# Side-chain swaps in a nanobody against an XRE family transcriptional regulator

Target, an XRE family transcriptional regulator: MSNRLVTLRNERGFSQARLAELAGVDRKTINRIENGHFSPSLDTLTRLSVVLKCRLSDLVESRRARK

Starting nanobody, numbered sequentially along the chain: QVQLVESGGGLVQAGGSLRLSCAASRSTAIVLLLGWYRQAPGKQRELVADITKGLSTNYADSVKGRFTIARDNAKNTAYLQMNSLKPEDTAVYYCNAIFRGSYYFDLWGQGTQVTVSS

Predicted starting complex, target first:
């Protein structure tokens, strides 16, 4: 999760603050997700996927099940 | 149903200017982000500029200093002023908007041709 979010955010050129504004969450929440200290709700993940123009599966760690 | 209404493209000589507009009409959803992407033949669609409801702007390096994006929140309309146009700016320009209603979604405009002759 955390590495994927950082990567996708940086690919879009978004600061944590801008991503938080667009996804409707606190900037601290984005920071905690990226540092691995918070697991976002499905609703938050869905908002992030629309904002980042990615699939929901791109945000969720695949659990290495598919590699 | 929400629609994106685009206007303002055309043919212009190098060094000239064009202004694009994109209005999110009939929207009851909050328009979180408005912007333009462009696609030249044989190339990937790329971000040009976008602007948040809070008026924070973002530009591709290739257009910074030449293009200016602005937004009228009362009309849910964004404007892209394109100055000092170059032949490499020739592309179809697509408006994109991110909406917050009951859920988040985005829409794309149908595209507006911009052609810059040398």
């Amino acid at each position: 999760m955390s590495n994927r979010l950082v990567t996708l955010r940086n690919e879009r050129g978004f600061s944590q603050a801008r991503l938080a504004e667009l996804a409707g969450v606190d900037r601290k929440t984005i920071n905690r997700i990226e540092n691995g200290h918070f697991s976002p709700s499905l609703d938050t993940l869905t908002r992030l996927s629309v904002v980042l123009k990615c699939r929901l599966s791109d945000l969720v760690e695949s659990r290495r099940a598919r590699k | 149903q929400v629609q994106l209404v685009e206007s303002g493209g055309g043919l212009v000589q190098a060094g000239g200017s064009l202004r694009l507009s994109c209005a999110a009409s009939r929207s009851t959803a909050i328009v979180l982000l408005l912007g333009w992407y462009r696609q030249a033949p044989g190339k990937q669609r790329e971000l040009v500029a976008d602007i948040t409801k809070g008026l924070s702007t973002n530009y591709a390096d290739s257009v910074k200093g030449r293009f200016t994006i602005a937004r009228d929140n009362a009309k849910n309309t964004a404007y892209l002023q394109m100055n000092s146009l170059k032949p490499e700016d020739t592309a179809v320009y697509y408006c994109n908007a991110i909406f917050r209603g009951s859920y988040y979604f985005d829409l794309w405009g149908q595209g507006t041709q911009v052609t810059v002759s040398s």

All structures and binding effects here come from computer modelling, not from measurement.

## CDR1 and the target's L22

The first mutant, L33H, has far weaker predicted binding than the starting nanobody, which serves as the template. In the template, L33 of CDR1 lies against the target's helical residue L22. With histidine there, the model cannot place the nanobody reliably. A polar, flat ring is probably a poor substitute in a contact between two leucines.

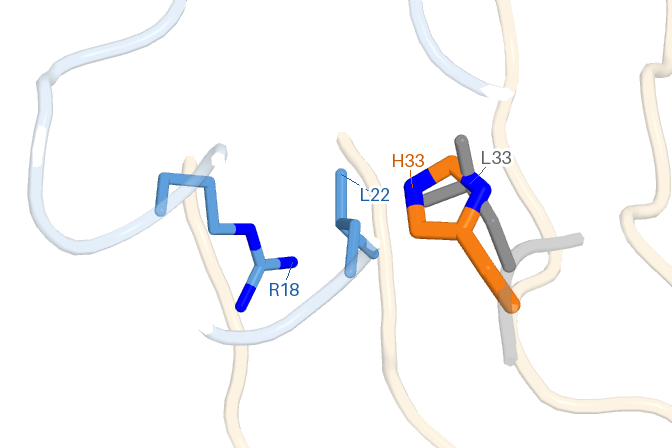
L33H beside target R18 and L22, with the old side chain gray, the new one orange and target residues blue. Each close-up shows one of several predicted models, with close polar atoms joined by dashes; the text follows the consensus of the predictions, so the two can differ.

L32K+L33F+F105I is predicted to be very harmful. Binder K32 and F33 both still rest on target L22, as the leucines did, and K32 adds a hydrogen bond to the backbone of target E21. In CDR3, I105 loses the faint contact F105 had with target V50. Elsewhere, binder L47 meets target F14, S56 gains a hydrogen bond to target R18, and I98 reaches target V50. These mostly added contacts do not explain the drop.

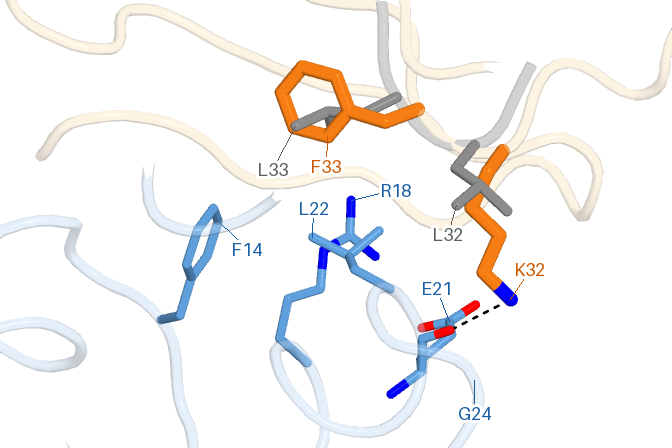
L33F and L32K with target F14, R18, E21, L22 and G24.

With L33K+S56G+F105L, predicted binding is much weaker, and no dependable complex emerges. Lysine brings a charge to the nonpolar contact with target L22. Binder S56, in CDR2, bonds to target R18 through its backbone, which glycine retains but may make too flexible. The shares of the three swaps cannot be separated.

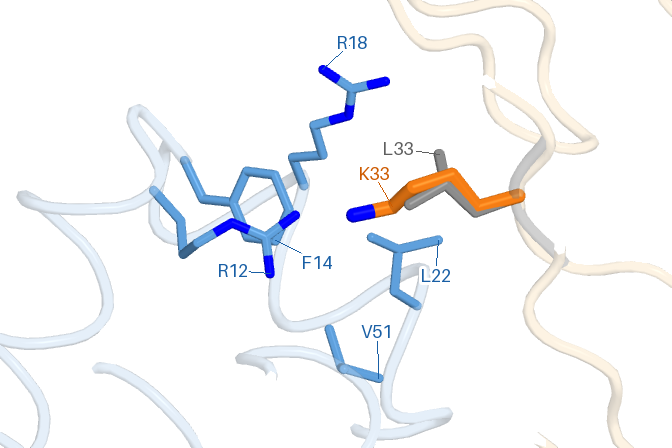
L33K overlaid on the template's pose, near target F14, R18 and L22.

## Polar contacts and the rim around target R18

L33P+D50E+N96H is predicted to weaken binding sharply. In the template, CDR2's D50 forms a salt bridge with target R18, and CDR3's N96 hydrogen-bonds to target K53. Glutamate keeps the charge but lengthens the reach, histidine changes the bonding geometry, and proline constrains the CDR1 backbone. The mutant's placement is uncertain, and any of these could be responsible.

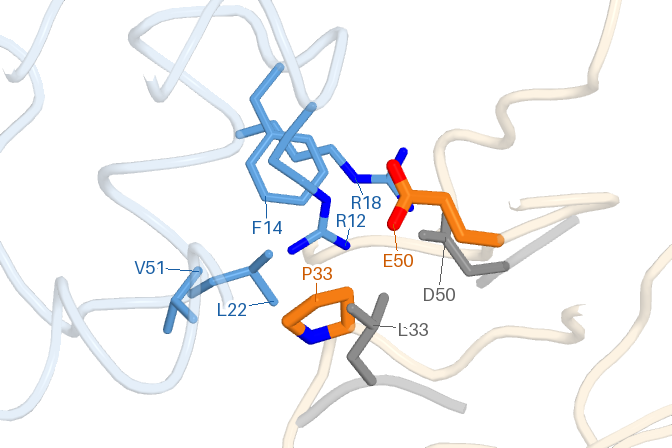
L33P and D50E overlaid on the template's pose, near target F14, R18 and L22.

The single swap T52Y is predicted to be severely harmful. The small T52 of CDR2 sits against target R18, whereas the tyrosine mutant finds no convincing fit. There may be too little room beside this arginine for a large side chain.

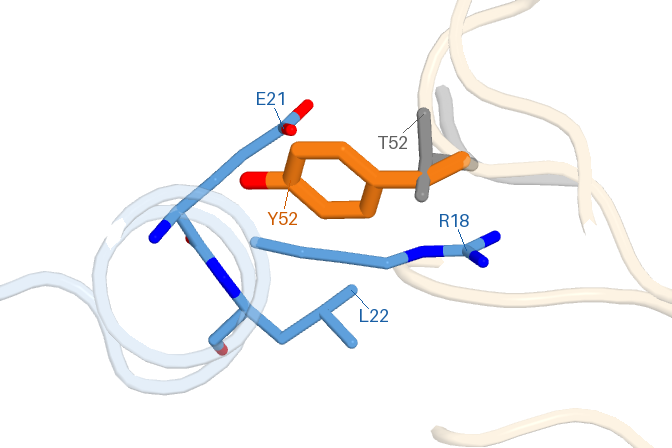
T52Y overlaid on the template's pose, with target R18, E21 and L22.

For L33R+T57I+N58D, predicted binding is far weaker, with no trustworthy arrangement of the two chains. Binder T57 only grazes target R18, and N58 lightly brushes target R12, G13, F14 and R18. The arginine at 33 is a plausible cause, since it removes a leucine contact and puts positive charge near target R18, but it is not tested alone.

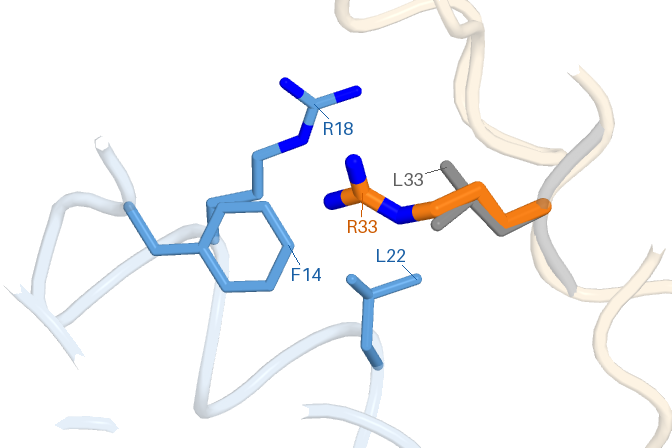
L33R overlaid on the template's pose, with target F14, R18 and L22.

## The target's loop residues K53, G13 and F14

N96G is predicted to weaken binding greatly. Glycine removes the amide that hydrogen-bonds to target K53, and the model no longer settles on a complex. Since this swap stands alone, N96 appears important, whether for that bond or for supporting the base of CDR3.

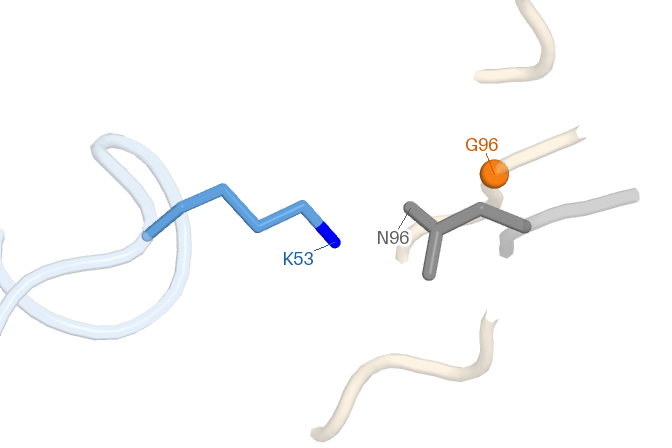
N96G with target K53.

D50M+N96L+Y104L is also predicted to be very harmful, leaving the binding mode unresolved. The first two swaps remove the polar partners of target R18 and K53. The third replaces CDR3's Y104, which hydrogen-bonds to the backbone of target L22 and A23 and lies across those residues and R47, V50 and V51. The nonpolar replacements can make none of these side-chain bonds.

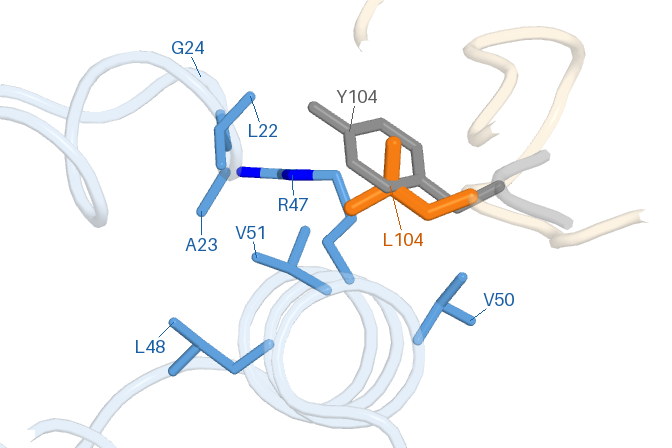
Y104L overlaid on the template's pose, among target L22, A23, R47, V50 and V51.

N58L is predicted to strengthen binding. Where the binder's asparagine only skimmed the surface, leucine settles against target G13, F14 and R18. A nonpolar side chain probably suits the phenylalanine ring and the arginine's hydrocarbon stem better than an amide does. CDR2 also gains two hydrogen bonds to target E21, from T52 and the backbone of G54. This mutant becomes the template.

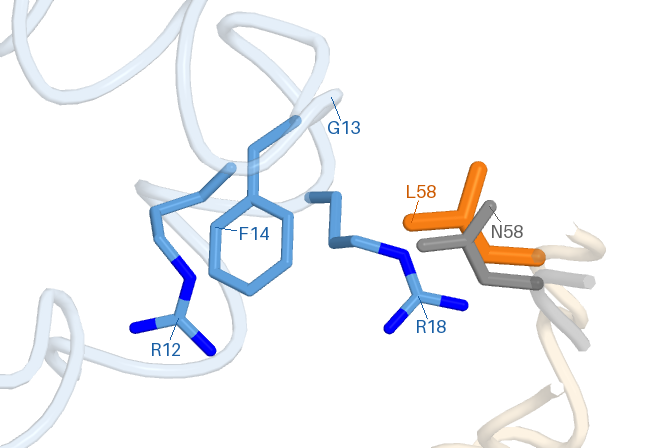
N58L with target R12, G13, F14 and R18.

## The helix carrying target R18, E21 and L22

Against the new template, D50W gives much weaker predicted binding. Tryptophan cannot reproduce the salt bridge with target R18, and the docking becomes unreliable. Lost charge and added bulk could both contribute. The result suggests that a nonpolar group, although suitable at binder position 58, cannot replace the arginine's acidic partner.

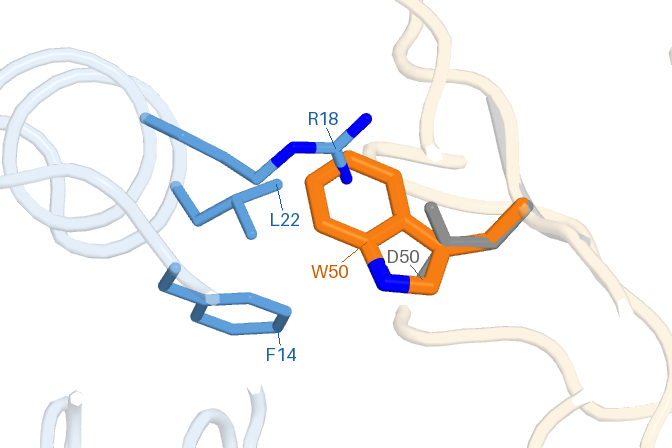
D50W overlaid on the template's pose, with target F14, R18 and L22.

L33Q+G54S+Y104H is predicted to be highly harmful, and yields no well-defined complex. Glutamine makes the contact with target L22 polar, while histidine offers a smaller ring and a shorter reach than Y104. Serine could in principle keep G54's backbone bond to target E21, so this mutant says little about position 54.

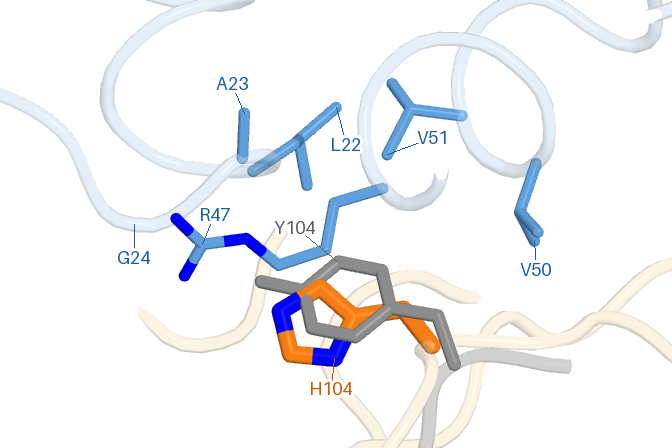
Y104H overlaid on the template's pose, among target L22, A23, R47, V50 and V51.

Predicted binding is far weaker for L33G+L58N+S102R. Binder G33 hardly reaches target L22, and the restored N58 keeps target R18 but no longer packs against G13 and F14. In CDR3, R102 makes no stable contact, just like the serine. Binder L32 also leaves target L22, Y37 loses its hydrogen bond to target R12, and T52 stops packing against target R18, while D106 picks up target V50. Reduced packing across CDR1 and CDR2 is a likely explanation.

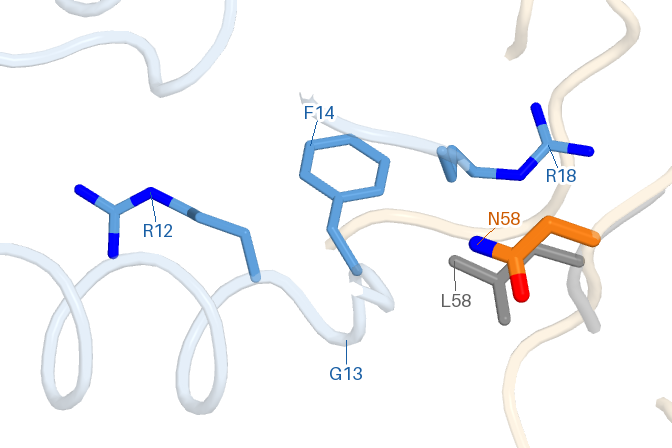
L58N with target R12, G13, F14 and R18.

## CDR3 and the patch around target V50 and V51

Y104N is predicted to weaken binding drastically. In the current template, the binder's tyrosine covers target L22, A23, R47, V50 and V51 and bonds to the L22 backbone. With asparagine, the model finds no secure placement. An amide can form hydrogen bonds, but this one is probably too short and too polar to span the patch.

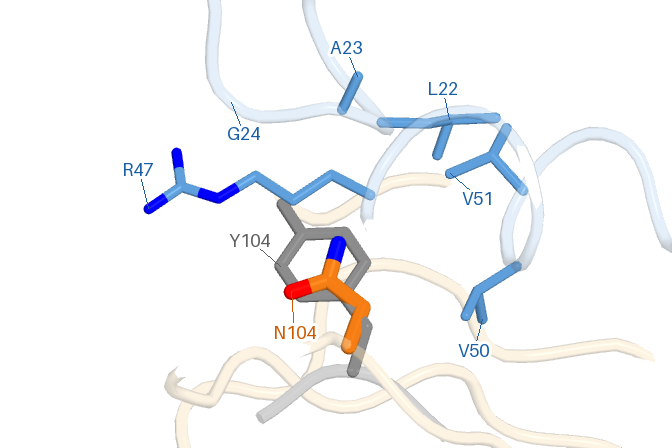
Y104N with target L22, A23, G24, R47, V50 and V51.

Y104F is predicted to be very harmful too. Phenylalanine keeps the ring and removes only the hydroxyl, yet the complex is again poorly defined. This points to the hydroxyl, and presumably its bond to the target backbone, as a key part of what tyrosine supplies.

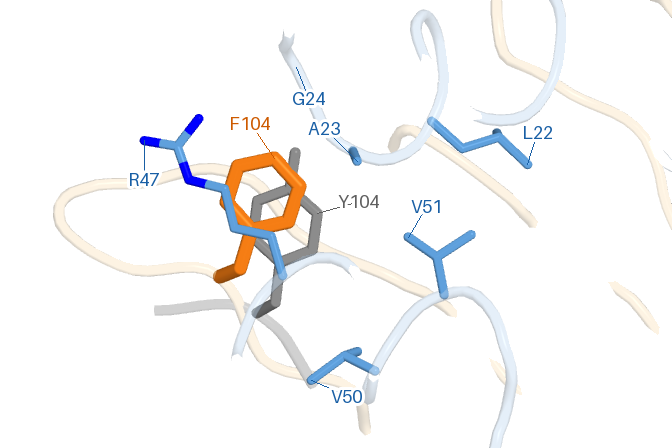
Y104F with target L22, A23, G24, R47, V50 and V51.

The mutant T52R+Y104L+F105V has much weaker predicted binding and no reliable fit. Binder T52 by now nestles against target R18, E21 and L22 and hydrogen-bonds to E21. Arginine might pair with that glutamate, but it is bulky and would sit beside another positive charge. The loss of Y104 could account for the result by itself, while F105 has only a marginal contact with target V50 to lose.

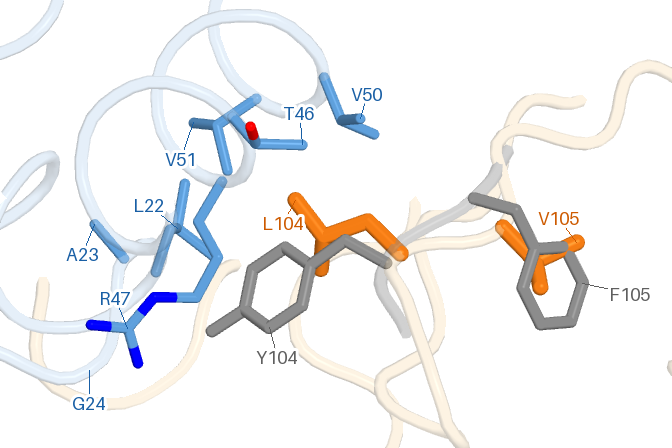
Y104L and F105V overlaid on the template's pose, near target L22, A23, R47, V50 and V51.

With Y104I, predicted binding is far weaker. Isoleucine is chemically suited to the target's leucine and valines, but it has neither the flat ring nor the hydroxyl, and the nanobody's position is left uncertain. Together with the asparagine and phenylalanine mutants, this suggests that the site needs both broad coverage and a polar tip.

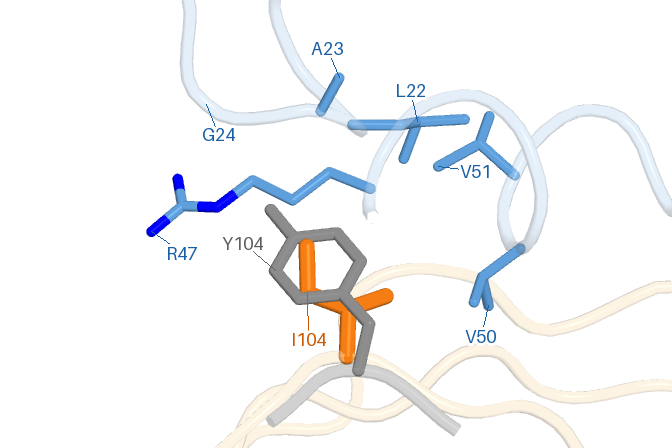
Y104I with target L22, A23, G24, R47, V50 and V51.

## CDR2 and CDR3 at the target's charged residues

D50M+L58D+F105E is predicted to be strongly harmful, with no credible complex. Methionine removes the salt bridge to target R18, aspartate replaces the leucine lying on target G13 and F14, and glutamate puts a charge near target V50. An acid at binder position 58 apparently does not make up for the one lost at 50, at least in this combination.

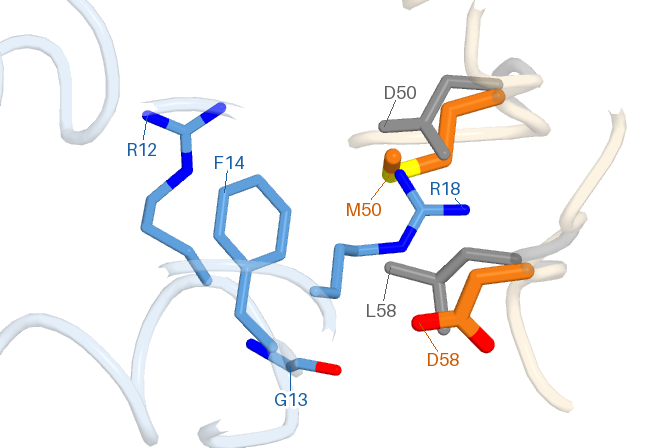
L58D and D50M overlaid on the template's pose, with target R12, G13, F14 and R18.

G54K+Y103G+D106E is predicted to be helpful. Binder K54 keeps the backbone hydrogen bond to target E21 and adds side-chain packing against it. The opposite charges may help, although no salt bridge appears. In CDR3, E106 preserves the salt bridge D106 made with target K53, and position 103 has no lasting target contact before or after. Binder I98 gains target V50, while L32 loses target L22. No swap can be credited individually, and all three pass into the template.

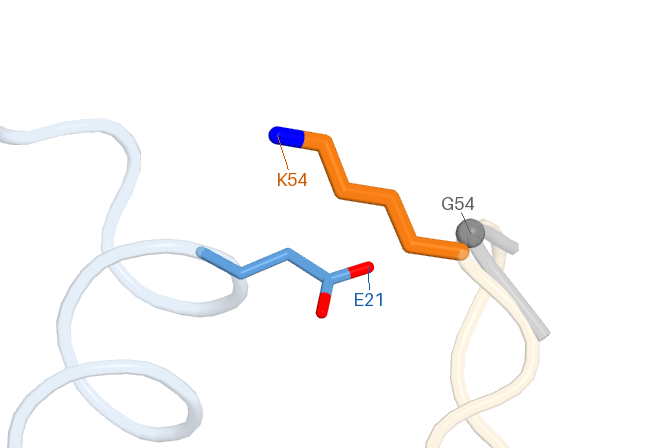
G54K with target E21.

## What the target asks of a binder

The best design is N58L+G54K+Y103G+D106E. Its predicted binding is much stronger than the starting nanobody's, and its interface is modelled with confidence.

Final sequence: QVQLVESGGGLVQAGGSLRLSCAASRSTAIVLLLGWYRQAPGKQRELVADITKKLSTLYADSVKGRFTIARDNAKNTAYLQMNSLKPEDTAVYYCNAIFRGSGYFELWGQGTQVTVSS

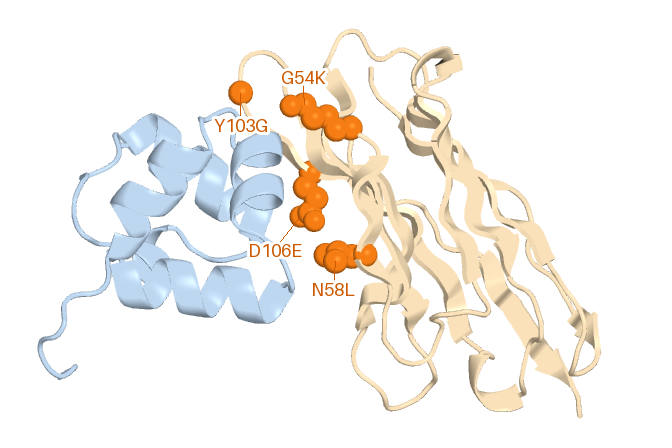
The whole final complex, with the target pale blue, the binder pale orange and the side chains that differ from the start as orange spheres.

The predictions favor a nonpolar contact area over the target's L22, V50 and V51, supplied by binder L33, I98 and Y104. Position 104 appears to need tyrosine specifically, with a ring to cover the patch and a hydroxyl to reach the backbone of target L22 and A23. Leucine is favored at 33, where every mutant carrying a replacement has much weaker predicted binding, though only histidine is tested alone.

Around target R18, the model prefers aspartate at binder position 50 for the salt bridge, a compact threonine at 52 that also bonds to target E21, and leucine at 58 to cover target G13 and F14. Binder S56 adds hydrogen bonds to the same arginine. Target K53 is met by asparagine at 96, an acid of either length at 106, and framework residue Y37. Lysine at 54 and glycine at 103 are compatible with stronger predicted binding, but their separate effects are unknown.

The predictions argue against replacing Y104, even with phenylalanine, putting polar or charged groups at 33, crowding 52, or removing the partners of target R18 and K53. The clearest single gain in predicted binding comes from turning a glancing polar contact at position 58 into nonpolar packing while leaving those anchors intact.